An acidic protein surface poses a chemical problem for any binder: carboxylates are costly to take out of water, yet the nonpolar side chains between them cannot be reached without coming close. The site considered here was of that kind, a helix face rich in aspartate and glutamate beside a stretch of β-strand. It belonged to an HPr-rel-A system PqqD family peptide chaperone from an unclassified Halalkaliarchaeum, and the sequence used may be one domain of that protein. Nothing was measured: the structures were computed, and each edit's effect was inferred from how a model rated the predicted interface.

Target sequence: MTNLTPDSLVVANDSSLATTLDDEVVVYNEEEGSYQSLTGTGPEIWESIQEPTRVREIQRSVAETYDVEPERCEEDVLQFLRELGDTGLLETVDEYSK

Starting antibody Fv: VH: QVQLVESGGGLIQPGGSLRLSCAVSGFTVGNYYMTWVRQAPGKGLEWVSVITTRLILAYADSVVGRFTISRDNSKNTLYLQMNSLRAEDTAVYYCASTGDPDYSNLHFAYWGQGTLVTVSS VL: DIQMTQSPSTLSASVGDRVTITCRASQSISNYLAWYQQKPGKAPKLLIYDATSLQSGVPSRFSGSGSGTEFTLTISSLQPDDFATYYCQQTRSVASITFGQGTKVDIK

A model of the two together, with the target as the first chain:
């Protein structure tokens, strides 16, 4: 995954099909031919990227929802988003294209 | 020194279950991407599953619903729970890890020596 | 799913030969490609990452080139230790890792 920053604009990969079970989101990536499981704060993050969203907005939303210290939350959310990119579920939006 | 050691392979009948372990030394298992790759006798390498540092779990289509990847940071060990085994699952199973968390380098620098799983009647 | 196709499947060569192995991806993978060497009964060993970067401890006679959809592993002067099977792997995503089918380099 490219180096994400709080200013990065991110969105879910358009080849993904997802379903939500209780505390888990299961995502099938059609292009990759793989199934992925998201737990913990992952389902909320996944929902927030169904539309193009700034990383900092995701960080704020998770911090507010889980009432956690912002600095720790910011790094954990950023790392989780990087990993979504590494597994093919997240893309950065090129602002020149929009 | 980095070392990955797989165990838990063996002979099992179709429909059976096995749990593979990969004991890790030289780094903390939770700080790197960990993967299982298998190789059927005389065949090439086939990816099975990956677990990321933030617990995104991913599976190849051929094993989803039957295999579960996990880790235990207190034991520094990666696991693969294999259920509903089939003859096609017969392979040497390797654990492997990324050597560098840089996202441009999603390659597997460290490999174990493998453990053989044979699924036969 | 990104298909990786290696050619040739098998080759015979003599010590000292220049050996070239090709890997083609079904769609562009930029420079996200790794090469591995595997000997019978052993685990794969990483040789090249990011298409062209030599892994630490790998002899300089190994080199990689290419980007996009076509990649090449070259052994400039084959040594006895180089008779093995070689695999390419796309590294664009860790959730759908695909390997080439392998290229076996045999002694002529």

Numbering runs sequentially along each chain and follows no antibody scheme. Binder residues are marked heavy or light, and unmarked residues are the target's. The target offered D76, Q79, F80, E83, L84, D86 and T87 on the helix, G33 to L38 on the strand, and E31, E32 and G88 in loops. The starting design served as the current lead until a mutant surpassed it.

The first mutant combined heavy T52→K and heavy R54→K in CDR-H2 with heavy Y103→W in CDR-H3. The threonine had hydrogen-bonded to E83, the arginine had formed a salt bridge with D76 while lying along Q79, F80 and E83, and the tyrosine had rested on R82. The predicted effect was strongly negative, and the model found no reliable placement for the complex. A long lysine may not have fitted where a short hydroxyl side chain met E83, despite its complementary charge, but no single edit could be blamed.

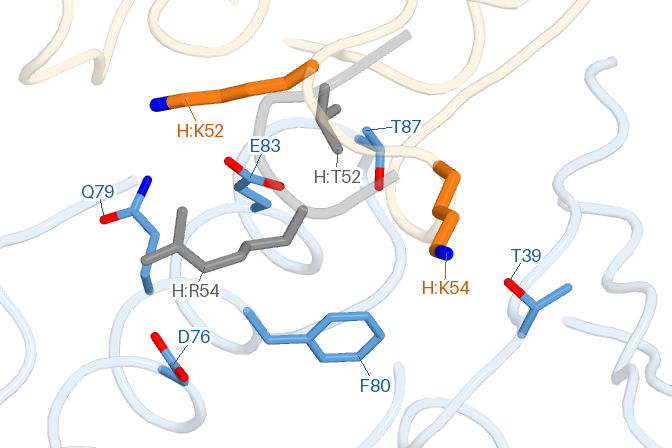
Heavy T52→K and R54→K laid onto the earlier pose near D76, Q79, F80 and E83, with old side chains gray, new ones orange and target residues blue. Here and below, any dashes link polar atoms that lie close in one sampled model; the text follows the consensus of the predictions, so the two can differ.

Heavy L106→G removed a CDR-H3 side chain that had lain against D86. This mutant scored above the starting design and became the current lead. The glycine made no lasting contact, while light V94 gained packing on T87 and light S93 lost its hydrogen bond to the D86 backbone. Leucine had probably been a poor neighbor for the carboxylate, screening it from water without offering a polar partner.

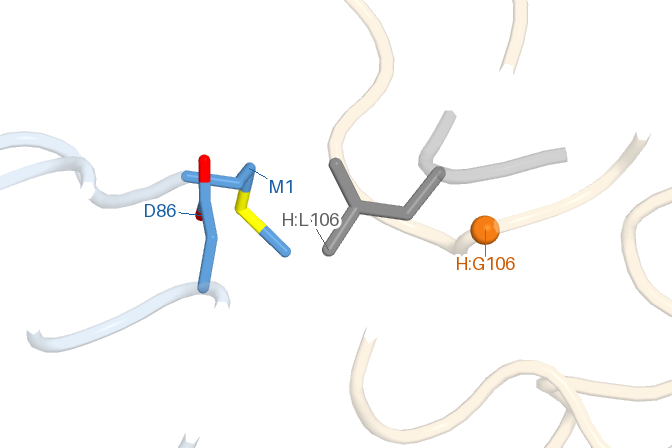
Heavy L106→G with target M1 and D86.

Heavy L57→H was paired with light V94→W. Both old residues had made main-chain hydrogen bonds to the target, the CDR-H2 leucine with S37 and the CDR-L3 valine with D86. The leucine had also touched S37, and the valine D86 and T87. By the model, the mutant was far less likely to bind, and its pose was too uncertain to interpret. Rings may have been awkward where the backbones approached so closely, though either edit could have been responsible.

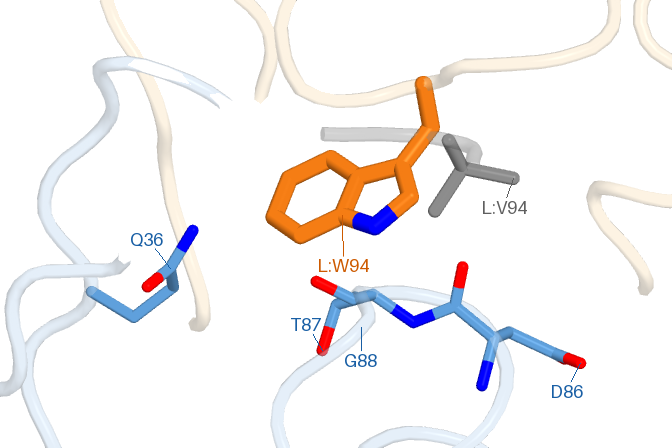
Light V94→W near target Q36, D86, T87 and G88.

Heavy R54→Y was tried alone, replacing the arginine that reached along Q79, F80 and E83 to its salt bridge with D76. The modelled interaction got weaker. Tyrosine covered the same stretch of helix, kept the backbone hydrogen bond to E83, and both touched and hydrogen-bonded to D76. The ring evidently fitted, so the cost in this background probably came from giving up a positive charge beside an acidic surface.

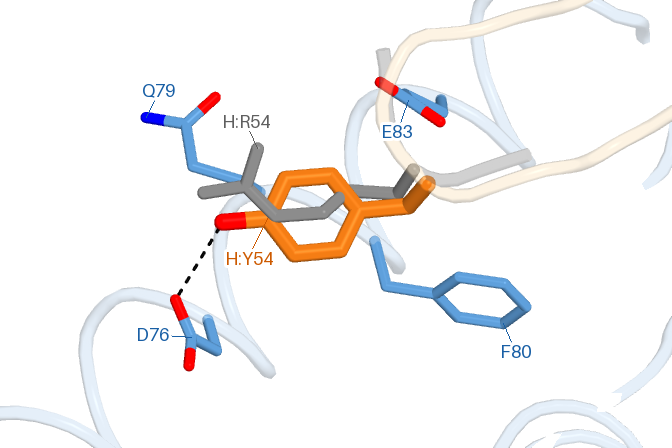
Heavy R54→Y along target D76, Q79, F80 and E83.

Another mutant carried heavy L57→I, at the residue that paired with and leaned on S37, and heavy N105→T, at a CDR-H3 position with no regular target contact. It scored below the current lead. Isoleucine preserved the main-chain bond but no longer packed against S37, and the threonine stayed clear of the target. Branching next to the backbone at either position might have shifted a loop, but the contacts did not settle the cause.

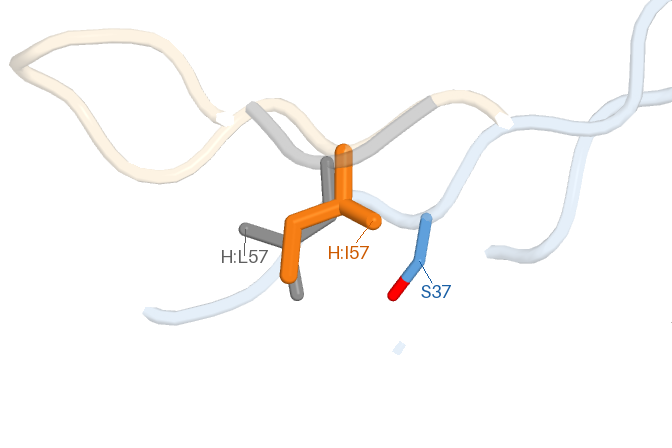
Heavy L57→I beside target S37.

Light A95→R altered a CDR-L3 residue that had sat against T87 and hydrogen-bonded to S34 through its backbone. The predicted effect was sharply negative, with no dependable pose. The alanine had been lodged between strand and helix, where there was probably too little room for arginine, however acidic the surroundings.

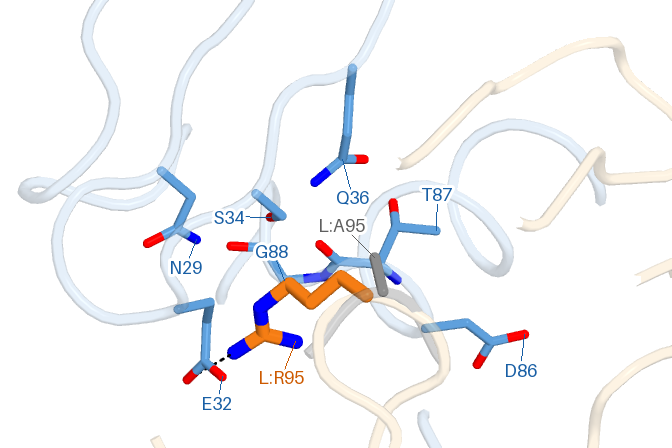
Light A95→R among target E32, S34, Q36, D86 and T87.

Heavy Y33→F took only a hydroxyl from CDR-H1. The tyrosine had lain on E83 and D86 and hydrogen-bonded to D86. The mutant scored far below the current lead, and the model could no longer dock it with confidence. Since the ring remained, the hydroxyl was the likely essential feature: without it, a nonpolar group would have covered the acids while offering no hydrogen bond.

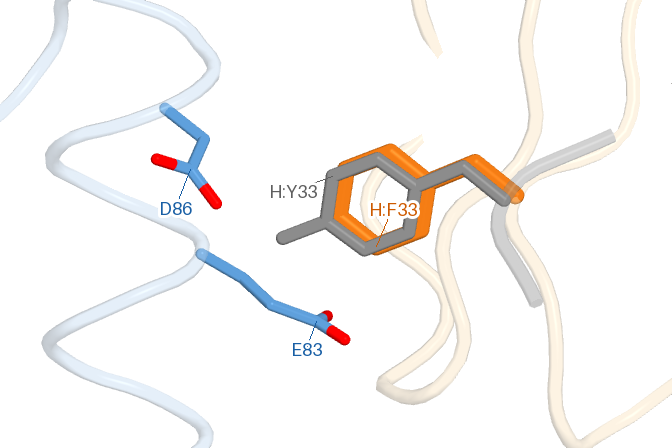
Heavy Y33→F beside target E83 and D86.

Heavy Y59→R changed the CDR-H2 residue whose main chain paired with that of Y35. The modelled interaction became much weaker. That pairing disappeared and the arginine hydrogen-bonded to S37 instead, while heavy I56 picked up T87 and light A95 picked up Q36. The interface appeared to have shifted, which suggested that the tyrosine had helped hold the backbone in line with the target strand.

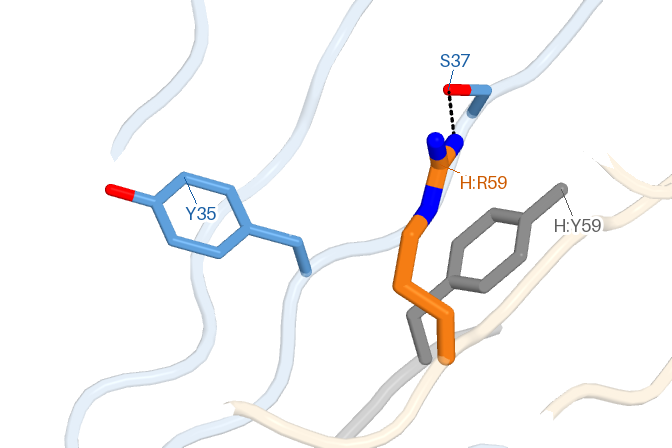
Heavy Y59→R with target Y35 and S37.

Heavy Y33→V put a short, branched side chain in place of the tyrosine that covered E83 and bonded to D86. This mutant was much less likely to bind, by the model, and yielded no trustworthy pose. Valine lacked the ring's reach and, like phenylalanine, could not donate a side-chain hydrogen bond, which again pointed to the link with D86.

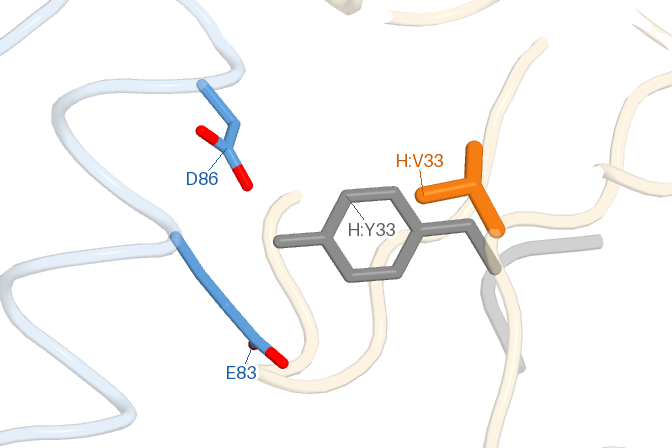
Heavy Y33→V laid onto the earlier pose near target E83 and D86.

Heavy I56→L, heavy S104→Q and light V94→R came together. The CDR-H2 isoleucine had nestled among L38, F80, E83 and L84, the CDR-H3 serine had only grazed M1 and D86, and the valine had touched D86 and T87 while bonding to the D86 backbone. The combination scored well below the current lead. Leucine kept L38 and L84 but traded F80 and E83 for Q36 and T87, and glutamine made no lasting contact. Arginine retained the main-chain bond without the valine's packing, and light S93 regained its bond to the D86 backbone. Poorer filling of the hydrophobic patch was a plausible cause, though this mutant could not isolate it.

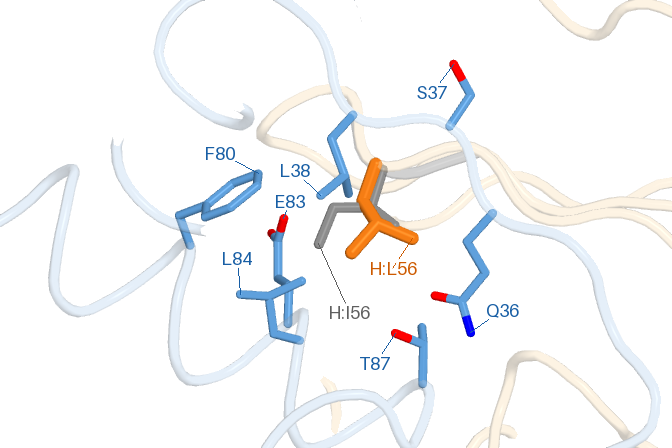
Heavy I56→L among target Q36, L38, F80, E83, L84 and T87.

Light V94→A and light S96→G trimmed CDR-L3, where the valine had rested on D86 and T87 and the serine on E32. The predicted effect was positive, and this mutant became the current lead, with heavy G106 carried along. Alanine kept the main-chain bond to D86, and glycine only brushed E32 and S34. Light R92 gained a salt bridge with E31 and framework residue heavy W47 packed on S34, while heavy L57 lost its packing on S37. A slimmer, more flexible loop may have seated more easily, but the credit belonged to the pair.

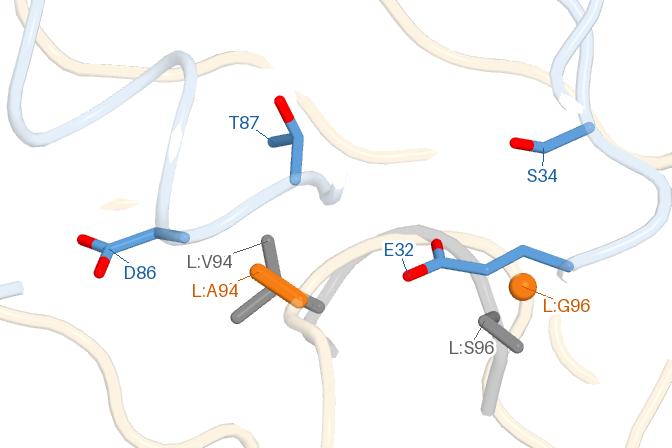
Light V94→A and S96→G near target E32, S34, D86 and T87.

Heavy N31→D, heavy R54→Y and heavy G106→K were then combined. Of the old residues, only the arginine had consistently engaged the target, through its D76 salt bridge and its contacts along the helix. The modelled interaction was essentially unchanged, so the current lead stayed. The CDR-H1 aspartate made no contact, tyrosine again hydrogen-bonded to D76, and lysine lay against D86 and formed a salt bridge with it. The new ion pair may have offset the one lost.

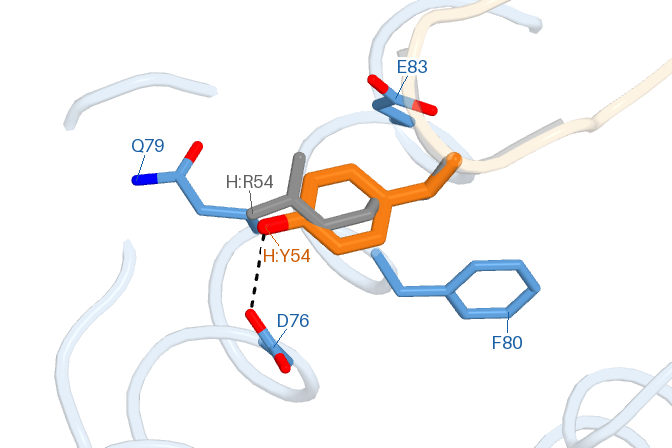
Heavy R54→Y beside target D76, Q79, F80 and E83.

Heavy R54→M replaced the same D76-binding arginine, and light A94→V restored valine where alanine had supplied only a main-chain bond to D86. The mutant scored about level with the current lead and was not kept. Methionine lay along D76, Q79, F80 and E83 with the backbone bond intact, and valine recovered its packing on D86 and T87. Unless the edits compensated for each other, heavy 54 could do without a charge if it covered the helix, and valine was acceptable alongside light G96.

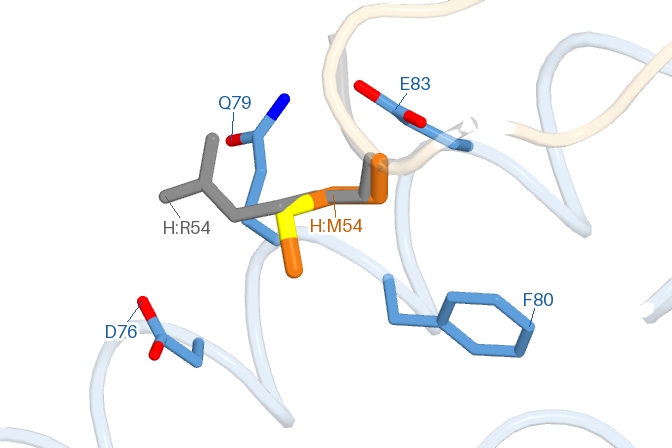
Heavy R54→M along target D76, Q79, F80 and E83.

Heavy T53→R and light S93→Y each replaced a small hydroxyl residue. The CDR-H2 threonine had hydrogen-bonded to E83 through both side chain and backbone, and the CDR-L3 serine had bonded to E32. The predicted effect was neutral, leaving the current lead in place. Arginine kept only the backbone bond, while tyrosine spread over E32, T87 and G88. Light R92 lost its salt bridge with E31, and packing appeared between heavy R54 and D76 and between light D1 and E32. Added surface contact may have balanced the lost polar bonds.

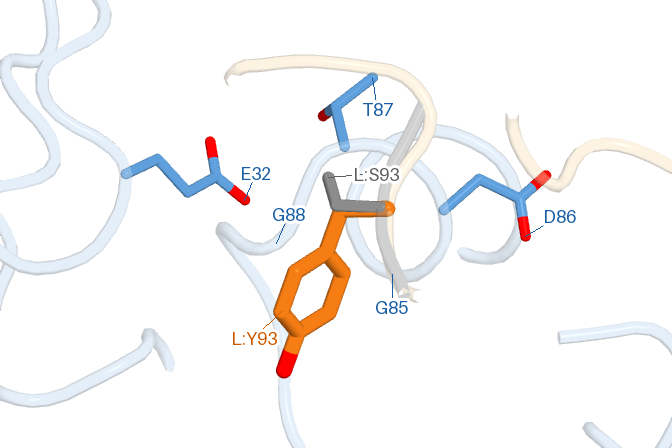
Light S93→Y near target E32, D86, T87 and G88.

Heavy I56→L was tested by itself, at the isoleucine seated among L38, F80, E83 and L84. By the model, binding became far less likely. Leucine again left F80 and E83, touching Q36, L38 and L84, and light S93 lost its hydrogen bond to E32. Because the two residues are isomers, shape was the likely explanation: isoleucine's branch next to the backbone seemed to fill the patch in a way leucine's more distant fork could not. This edit alone could have accounted for the earlier loss with heavy Q104 and light R94.

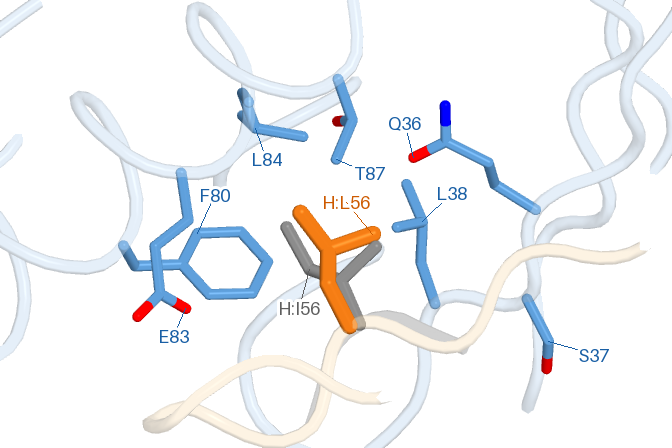
Heavy I56→L with target Q36, L38, F80, E83 and L84.

Heavy R54→Y and heavy G106→K were joined by light I97→V in CDR-L3. The arginine had held D76 and the adjoining helix, whereas neither the glycine nor the isoleucine had kept contact with the target. The modelled interaction got stronger, and all three edits passed into the current lead. Tyrosine covered the helix and hydrogen-bonded to D76, lysine formed its salt bridge with D86, and valine stayed off the target. The same heavy pair had been neutral with heavy D31 and light I97, so either the extra acid had been a handicap or the smaller valine helped CDR-L3 settle. Direct contacts did not explain the difference.

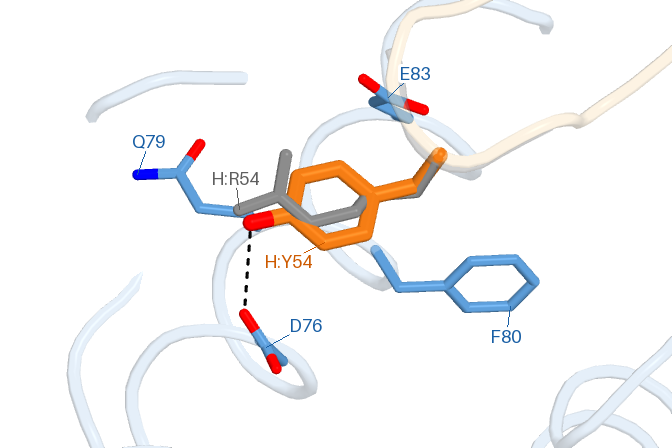
Heavy R54→Y against target D76, Q79, F80 and E83.

Heavy T53→I and heavy L55→G both altered the tip of CDR-H2, where the threonine had hydrogen-bonded to E83 and the leucine had just skimmed S37 and E83. This mutant scored below the current lead. Isoleucine retained only the backbone bond to E83, and glycine remained marginal to the interface. A nonpolar group beside the glutamate or a looser loop could have been responsible. The missing hydroxyl was not a sufficient explanation, since the mutant with arginine there had held level.

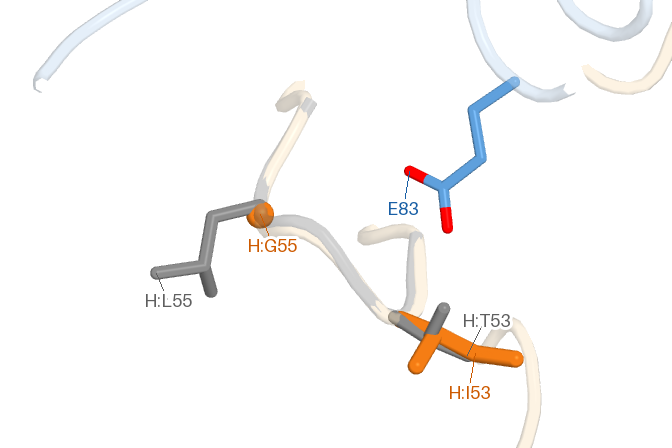
Heavy T53→I and L55→G beside target E83.

The best design overall was therefore the one carrying heavy R54→Y and L106→K with light V94→A, S96→G and I97→V. It scored far above the starting design, and its interface was predicted with confidence.

Final sequence: VH: QVQLVESGGGLIQPGGSLRLSCAVSGFTVGNYYMTWVRQAPGKGLEWVSVITTYLILAYADSVVGRFTISRDNSKNTLYLQMNSLRAEDTAVYYCASTGDPDYSNKHFAYWGQGTLVTVSS VL: DIQMTQSPSTLSASVGDRVTITCRASQSISNYLAWYQQKPGKAPKLLIYDATSLQSGVPSRFSGSGSGTEFTLTISSLQPDDFATYYCQQTRSAAGVTFGQGTKVDIK

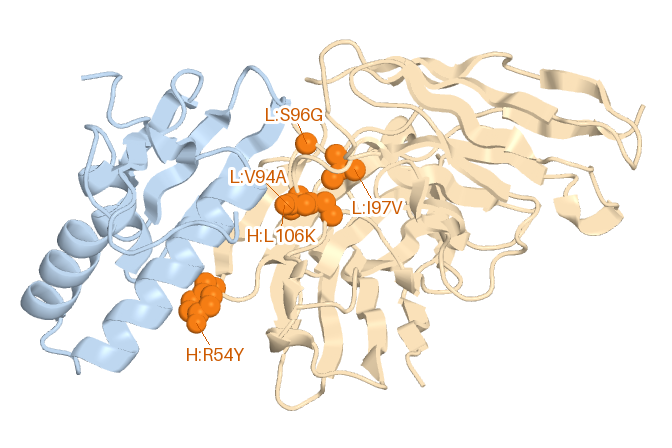
The whole final complex, with the target pale blue, the binder pale orange and side chains that differ from the start as orange spheres.

The predictions favored a binder that gave the helix acids well-placed polar partners and filled the adjacent hydrophobic patch precisely. The clearest requirements were tyrosine at heavy 33, with its hydroxyl on D86, and isoleucine at heavy 56, against L38, F80 and L84. Threonines at heavy 52 and 53 served E83, although neither was tested alone. Heavy 54 accepted arginine, tyrosine or methionine along the helix, depending on the accompanying edits. Heavy 106 did better as glycine than as leucine, and in the best design it was a lysine paired with D86.

Main-chain bonds carried much of the rest, from heavy L57 to S37, heavy Y59 to Y35, light A94 to D86 and light D1 to E31. The model favored keeping the heavy strand residues as they were and keeping light 94 to 96 small. It disfavored bulk at light 95, nonpolar replacements for heavy Y33 and even an isomeric swap at heavy 56. Positive charge was no general answer to this acidic site, and it appeared to suit only positions where the side chain had room to reach a carboxylate without disturbing the backbone pairing.